# Mutating an antibody Fv against a Pseudomonas DUF2845 protein

A surface of short strands and loops asks a binder to satisfy charged side chains, exposed backbone and small hydrophobic patches all at once. The site studied here, on a DUF2845 domain-containing protein from an unclassified Pseudomonas, posed that problem.

Target sequence: MSLIILMALTALSAQASMRCENGIASEGDSTEQVLRKCGAPASRKQTGMIEDRRVLDRRKFIGTEEWVYVPRGGMYQHLIFEGSKLVRILSHR

Starting Fv: VH: QVHLEESGGGLVKPGGSLRLSCVASGFTFSSYDMSWIRQAPGKGLEWLSYIHKKGDDTSNADSMKGRFTISRDNARSSLYLQVHSLRVEDTAVYYCARDYFDAGFGDTYFDHWGQGTLVTVSS VL: QSALTQPPSASGTPGQRVTISCSGSSSNIEGLYVHWYQQLPGTAPKLLIYSDDERPSGVPDRFSGSRSGTSASLAISGLRSEDEADYYCAAEELNSVPTVFGTGTKVTVL

The predicted pose of the binder on its target:
Amino acid sequence: MSLIILMALTALSAQASMRCENGIASEGDSTEQVLRKCGAPASRKQTGMIEDRRVLDRRKFIGTEEWVYVPRGGMYQHLIFEGSKLVRILSHR
Amino acid sequence: QVHLEESGGGLVKPGGSLRLSCVASGFTFSSYDMSWIRQAPGKGLEWLSYIHKKGDDTSNADSMKGRFTISRDNARSSLYLQVHSLRVEDTAVYYCARDYFDAGFGDTYFDHWGQGTLVTVSS
Amino acid sequence: QSALTQPPSASGTPGQRVTISCSGSSSNIEGLYVHWYQQLPGTAPKLLIYSDDERPSGVPDRFSGSRSGTSASLAISGLRSEDEADYYCAAEELNSVPTVFGTGTKVTVL
């Protein structure tokens, strides 16, 4: 009897992070955690709203925000939040 | 006057475990992030692990995840590295280093190093 | 895990200028600062240059650093016999905490 094991090779995705004076800001952190670890951003704006797919009520939405921290080696750090949760860190000149 | 002194190295068989220690003096230990770096004989430097000054945030090299655990005791001015499931390729001098955060540039570098402690993994 | 690439060796006579290259990528050197460490024979590494071109107190000004694009360079002018050592560049990875070291360069004074 042949046991056929089709194991998809799942790539380990590195969780993006930013080192701050008072801790490491990582994807999954709350806005409160990021403020405590990194302080106030240079700029902060609401960027939109998205449907909260974790709930059955399709009228539930959560806000999106972008925070910008000052350059690190010439790179601005852009933190993208969905609700109060950090979901992406991007770096641009 | 900053001084870092590693200890706890020695000869271990493959699969064994060690706890490395680093005792700090000449500065306020609890005000600084710390890292461990190693150097295999005749080879270059390899960063292993980082711990924040409060001891609440850590980061490890992906290849060492699950085998190395960094910790600190700020009351004793001491840094630790617990190493498990040791392999021959883990033979190296292990350094503790003060991991300085430059708030002005948001930049980090290792401004002070200990003398290192040798771990030899051999049958 | 990518190491920064350095030449394995460099040499000069006393008084000459020696340069050491450090090649990286857009995920490290191009976006972040580069640091240099000196390791004298039988000793621990020591910080030599930080944040591309800054010298710690006690490091003579004949050591200088630069960064351009995905590369960095260390220059030793007025080479002295005490400069015979291994030299390592280092950079952080973008959007991460880990530090990546260069492969190391042995400088020999002839």

All structures and binding changes were computed predictions, not laboratory measurements. Binder residues carry the prefix VH or VL, and unprefixed residues belong to the target. Numbering is sequential along each chain. The starting Fv served as the first running best.

## Mutant 1

For the VH G104E and VL G31I mutant, predicted binding strength shrank. VH G104 had made no steady contact, while VL G31 had grazed R72, G73, M75 and R93. No reliable pose emerged to explain the loss, and the starting Fv was kept.

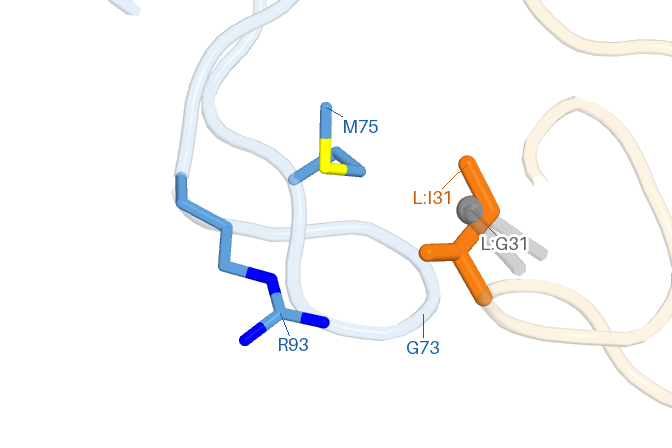
VL G31I near G73, M75 and R93, with the old side chain gray, the new one orange and target residues blue. Each close-up shows one of several predicted models, with close polar atoms joined by dashes; some don't hold up in repeat predictions, and the text doesn't count them.

## Mutant 2

Carrying VH K53R, VH G106D and VL G31I, the binder improved in predicted binding and became the running best. VH R53 formed a salt bridge with E21, which the lysine had only brushed. VH D106 replaced glycine's backbone hydrogen bond to R72 with packing and a salt bridge, while VL I31 stayed peripheral. Charge pairing plausibly outweighed losses elsewhere, including VH D57's packing against I24, although no mutation was isolated.

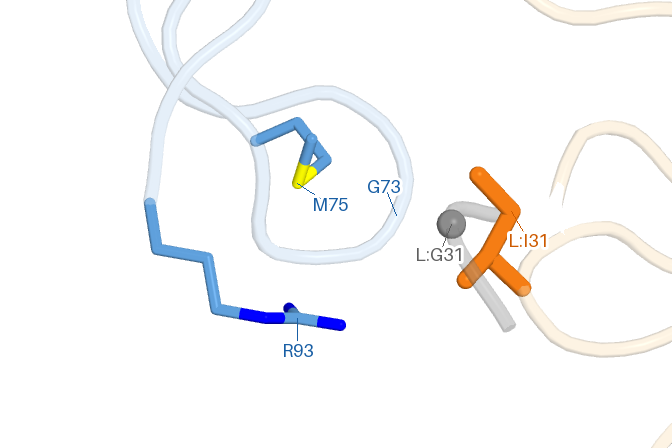
VL G31I beside G73, M75 and R93.

## Mutant 3

With VH H52F, VH F105H, VL L94G and VL P98A, the Fv was predicted to bind better, and all four were carried forward. VH F52 gave up histidine's hydrogen bond to the E21 backbone but lay against G23 as well as N22. VL G94 traded leucine's packing on R72 and S91 for backbone hydrogen bonds to Q77 and S91. VL A98 newly grazed S13 and A14, and VH position 105 stayed out of contact.

The pose shifted, breaking the VH R53 salt bridge but bringing framework residues VH W47 onto A14 and VH D62 into backbone pairing with S13. Smaller side chains in CDR-L3 may have permitted this fit.

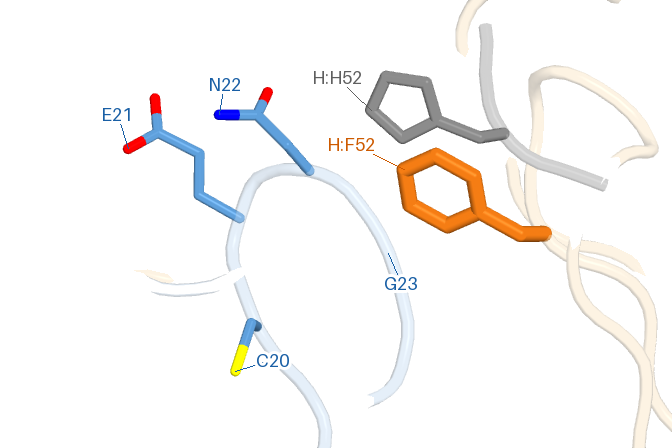
VH H52F with C20, E21, N22 and G23.

## Mutant 4

The predicted outcome of VH D57M and VL S27A was a large loss of binding. VH D57 had packed against I24, hydrogen-bonded to its backbone and paired with K37, whereas VL S27 had merely skimmed M75. The mutant could not be placed reliably, but removal of the carboxylate seemed the likelier cause.

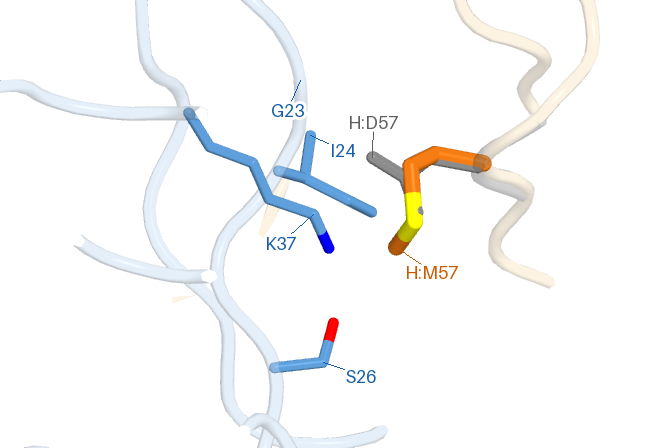
VH D57M, laid onto the earlier design's pose, near G23, I24, S26 and K37.

## Mutant 5

Swapping in VH F52G, VH F101E, VL G94E and VL A98V left a far weaker predicted binder, with no dependable pose. The ring covering N22 and G23 was gone, and glutamate may have crowded the approach of VL G94's backbone to Q77 and S91. VH F101 and VL A98 had made only glancing contacts.

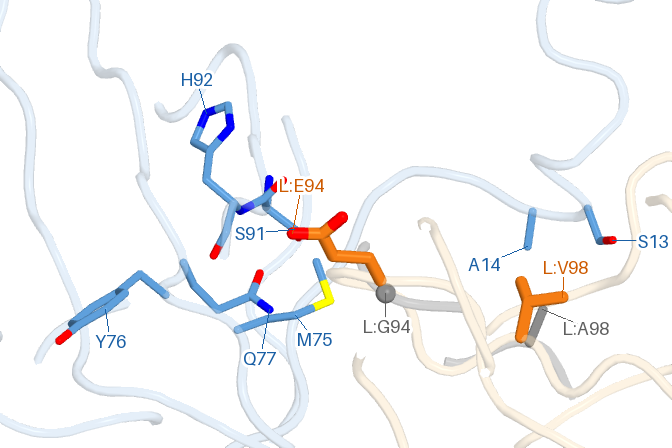
VL G94E and VL A98V, laid onto the earlier design's pose, near S13, A14, Q77 and S91.

## Mutant 6

The VH G104E and VL V34L mutant showed better predicted binding and became the running best. Neither position touched the target steadily before or after, so direct contacts did not explain the gain. Elsewhere, VH T108 gained a hydrogen bond to R72, and VL E30 left R93 to pack against M75 in place of VL I31. VH G104E had also been part of the weaker mutant 1, so its own contribution remained unclear.

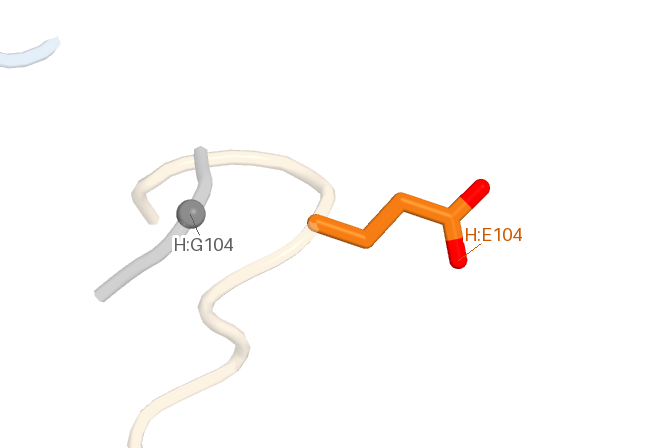
VH G104E, with the old binder laid onto the new pose and no target residue near enough to draw.

## Mutant 7

For the VH F52M, VH S59N and VL L32Y mutant, computed binding strength fell sharply. VH F52 had rested on N22 and G23, VL L32 had rested on R72 and M75, and VH S59 had brushed A14, Q15 and I24. Either packing site may have been disturbed, but no trustworthy pose showed which.

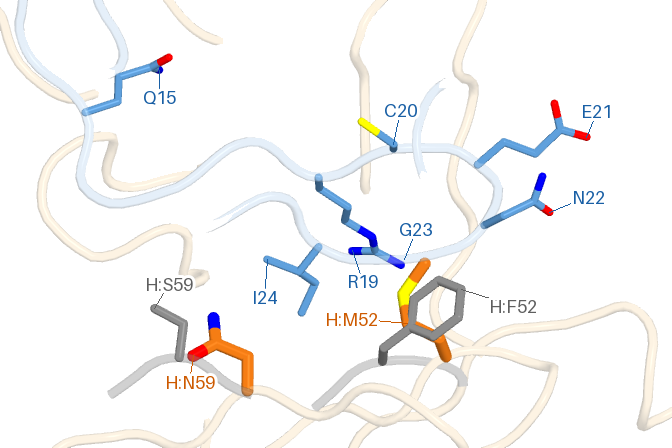
VH F52M and VH S59N near Q15, N22, G23 and I24.

## Mutant 8

Carrying VH F52Q and VL S96Y, the binder was greatly impaired in predicted binding relative to the running best. VH Q52 still met N22 and G23. VL Y96 reached Q15, R19, R72, M75 and Q77 but lost serine's backbone pairing with S17. The pose moved and the framework left S13 and A14, suggesting that the bulky tyrosine won its contacts by displacing more useful ones.

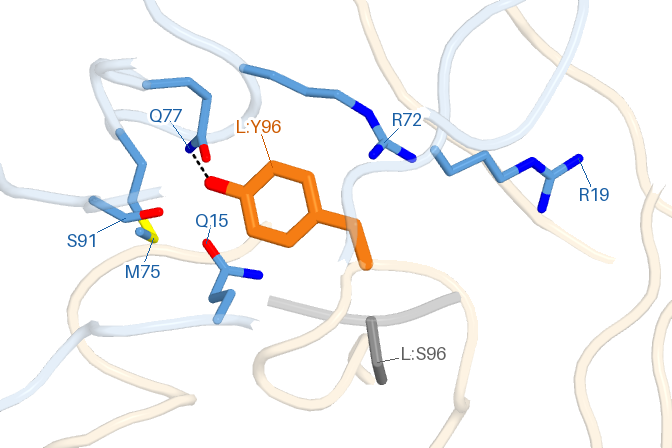
VL S96Y among Q15, R19, R72, M75 and Q77, with the old binder laid onto the new pose.

## Mutant 9

With VH F52L, VH S59T, VH D99E and VL L32D, the Fv was predicted to bind far worse, and its placement was uncertain. Lengthening VH D99 may have misaligned its salt bridge with R19. Aspartate was also a poor chemical substitute for VL L32 against the nonpolar M75, though the effects could not be separated.

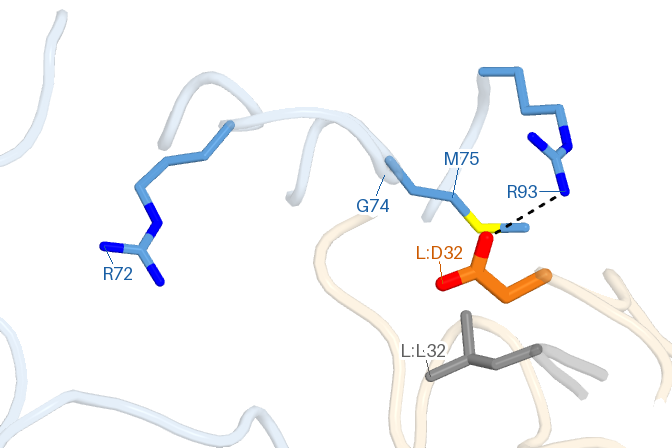
VL L32D near R72, G74, M75 and R93.

## Mutant 10

The modelled outcome of VH F52N, VH D106G, VH T108A and VL G94L was a loss of binding. VH N52 exchanged ring packing for a hydrogen bond to the N22 backbone. VH G106 and VH A108 only skimmed R72 and R19, respectively, where their predecessors had packed. VL L94 lay against M75 and S91 without glycine's backbone hydrogen bonds. In the shifted pose, a restored salt bridge from VH R53 to E21 apparently did not compensate.

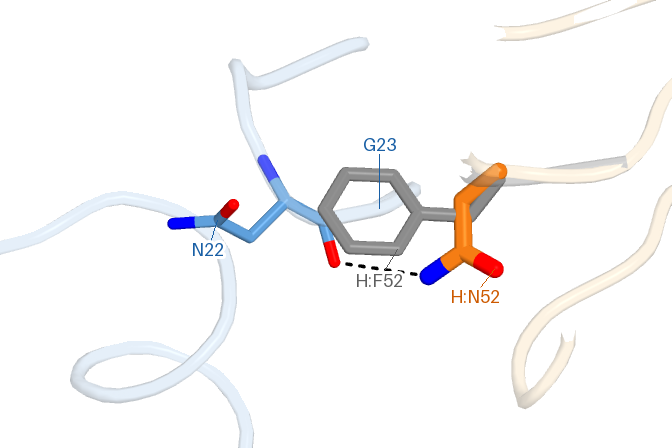
VH F52N beside N22 and G23, with the old binder laid onto the new pose.

## Mutant 11

Introducing VH D33G, VH F52Y, VH D106G and VL L32I gave a much weaker predicted binder. VH Y52 and VL I32 kept their packing partners, but the glycines removed VH D33's salt bridge with R19 and VH D106's hold on R72 and G73. The pose also shifted away from S13 and A14. Stripping acids from beside the arginines was a plausible cause.

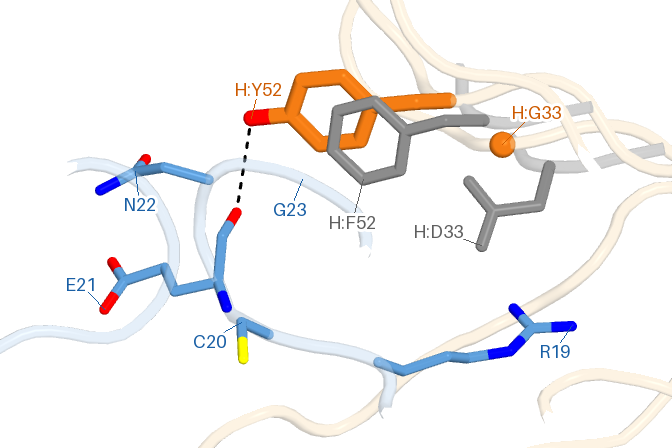
VH F52Y and VH D33G near R19, N22 and G23.

## Mutant 12

The VL E30L, VL N95Q and VL S96R mutant showed poorer predicted binding. VL L30 lost contact with M75 and S91. VL Q95 kept the backbone pairing with S17 but left I89, while VL R96 abandoned S17 to lie against A14. The framework contacts at S13 and A14 disappeared as the pose moved, perhaps because the longer side chains fitted poorly along this strand.

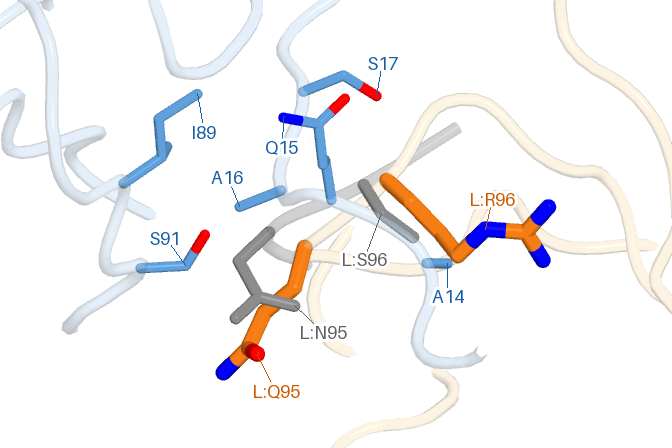
VL N95Q and VL S96R near A14, S17, I89 and S91.

## Mutant 13

For the VL Y33V and VL N95R mutant, predicted binding strength dropped steeply. VL V33 lost tyrosine's packing against G73. VL R95 paired with the backbone of R19 instead of S17 and lay against M18, suggesting a slipped strand register. In the altered pose, VH D106 and VH T108 lost their hydrogen bonds to G73 and R72.

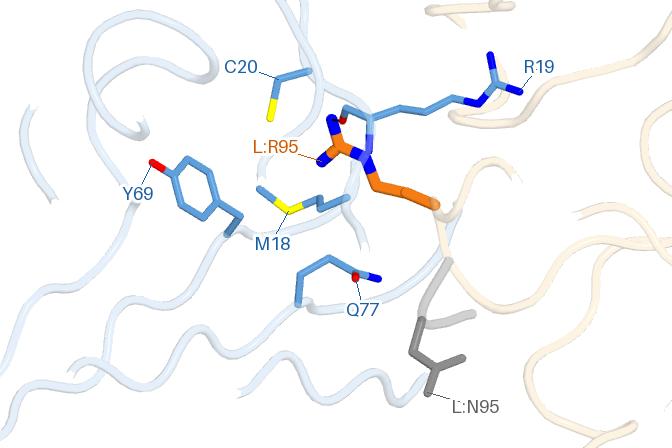
VL N95R near M18, R19 and C20, with the old binder laid onto the new pose.

## Mutant 14

Carrying VH D106I, VH T108M and VL Y33H, the binder was severely impaired in modelled binding. VH I106 and VH M108 still packed against R72 and R19, but their nonpolar side chains could not supply the former hydrogen bonds to G73 and R72. A new bond from VL H33 to the G73 backbone seemed insufficient, and the shifted framework released S13 and A14.

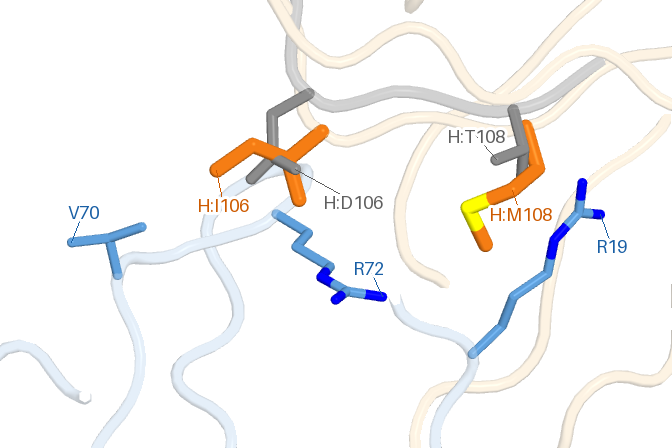
VH D106I and VH T108M near R19, V70 and R72, with the old binder laid onto the new pose.

## Mutant 15

With VH F52Y, VH R53K, VL E93S and VL T99L, the Fv was expected to bind much worse. VH F52 had covered N22 and G23, and VH R53 had hydrogen-bonded to the E21 backbone, while the VL positions had made little or no contact. This pointed tentatively to CDR-H2, but no credible pose was available to confirm it.

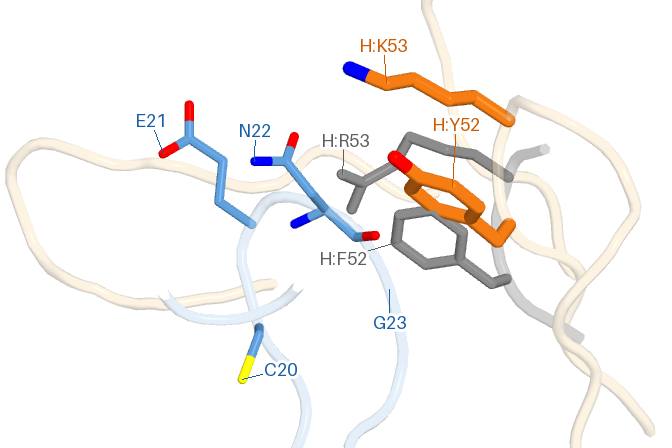
VH F52Y and VH R53K beside C20, E21, N22 and G23.

## Mutant 16

The computed outcome of VL E93D, VL V97Y and VL V100I was a large loss of binding, without a reliable pose. VL V97 had bonded to S17 through its backbone and nestled against R19 and I24, a space probably too small for tyrosine. VL E93 had only grazed L12 to A14, and VL V100 had made no steady contact.

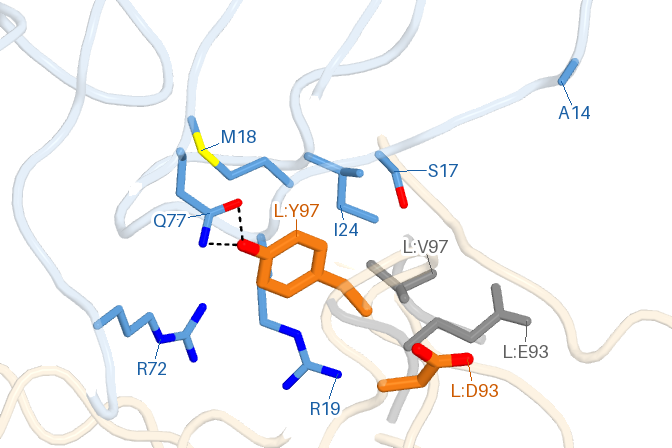
VL V97Y and VL E93D near A14, S17, R19 and I24.

## Mutant 17

Swapping in VH Y50W, VH D106I, VH T108H and VL S96A produced a far weaker predicted binder. VH W50 added G23 to its packing partners, and VL A96 preserved the S17 pairing. VH I106 lost the bond to G73, while VH H108 hydrogen-bonded to R19 instead of R72. As in mutant 14, the pose shifted off S13 and A14, and weaker polar anchoring around R72 may have contributed.

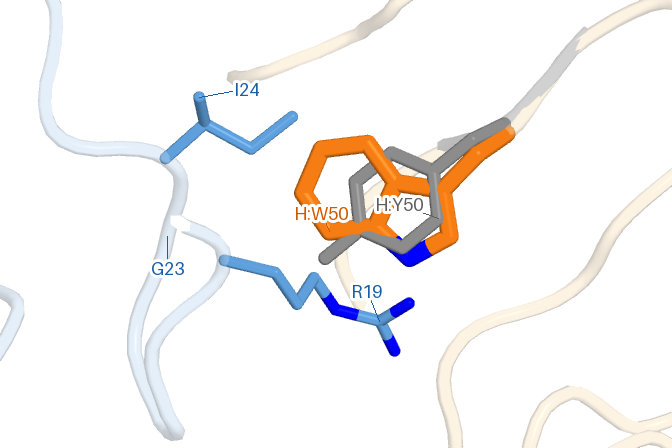
VH Y50W against R19, G23 and I24, with the old binder laid onto the new pose.

## Mutant 18

The VH T58P and VL E92Q mutant showed poorer predicted binding. VL E92 had formed salt bridges with both R19 and R72, whereas neutral VL Q92 offered only hydrogen bonding to R19. VH D106 also let go of R72 and G73. The missing charge was a likely cause, although VH P58, which lost a faint contact with I24, might also have strained its loop.

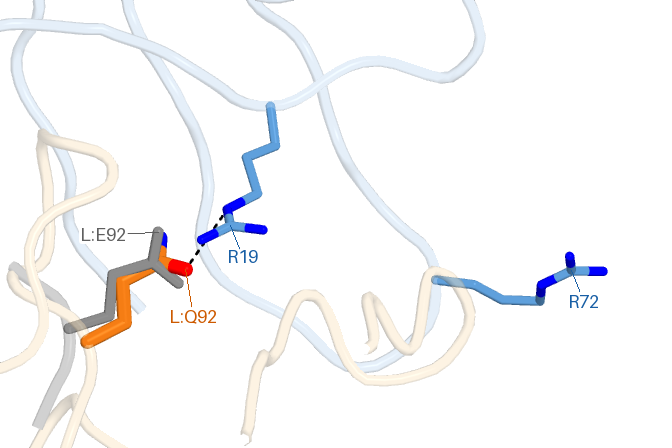
VL E92Q with R19 and R72.

## The overall best design

Mutant 6, which included the mutations of mutants 2 and 3, was the overall best. It carried H52F, K53R, G104E, F105H and G106D in VH, and G31I, V34L, L94G and P98A in VL. Its predicted binding was far better than that of the starting Fv, and its interface was modelled with moderate confidence.

Final Fv: VH: QVHLEESGGGLVKPGGSLRLSCVASGFTFSSYDMSWIRQAPGKGLEWLSYIFRKGDDTSNADSMKGRFTISRDNARSSLYLQVHSLRVEDTAVYYCARDYFDAEHDDTYFDHWGQGTLVTVSS VL: QSALTQPPSASGTPGQRVTISCSGSSSNIEILYLHWYQQLPGTAPKLLIYSDDERPSGVPDRFSGSRSGTSASLAISGLRSEDEADYYCAAEEGNSVATVFGTGTKVTVL

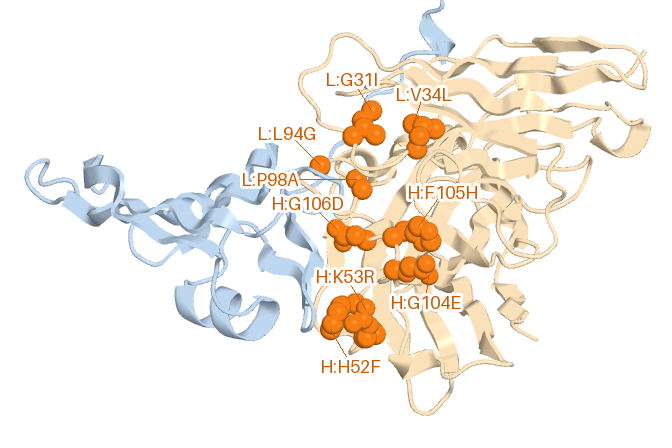
The final complex, with the target pale blue, the binder pale orange and side chains that differ from the start as orange spheres.

## What the target wants from a binder

Because mutations always came in groups, preferences at single positions remained inferences. The predictions favored acids around the target's arginines: VH D33 and VH D99 at R19, VH D106 at R72, and VL E92 between them, supported by the small, polar VH T108. They also favored VH D57 beside I24 and K37.

For packing, the predictions favored VH Y50 and the compact VL V97 against R19 and I24, VL L32 against R72 and M75, VL Y33 against G73, and VH F52 over N22 and G23. Every mutant that replaced this phenylalanine fared worse. In CDR-L3, they favored modest side chains that left the backbone free to bond, with VL G94 at Q77 and S91, and VL N95 and VL S96 at S17.

The changes to avoid were removing the interface acids, enlarging VL positions 94 to 97, and pulling VH W47 and VH D62 away from A14 and S13. New contacts gained at those costs did not improve predicted binding.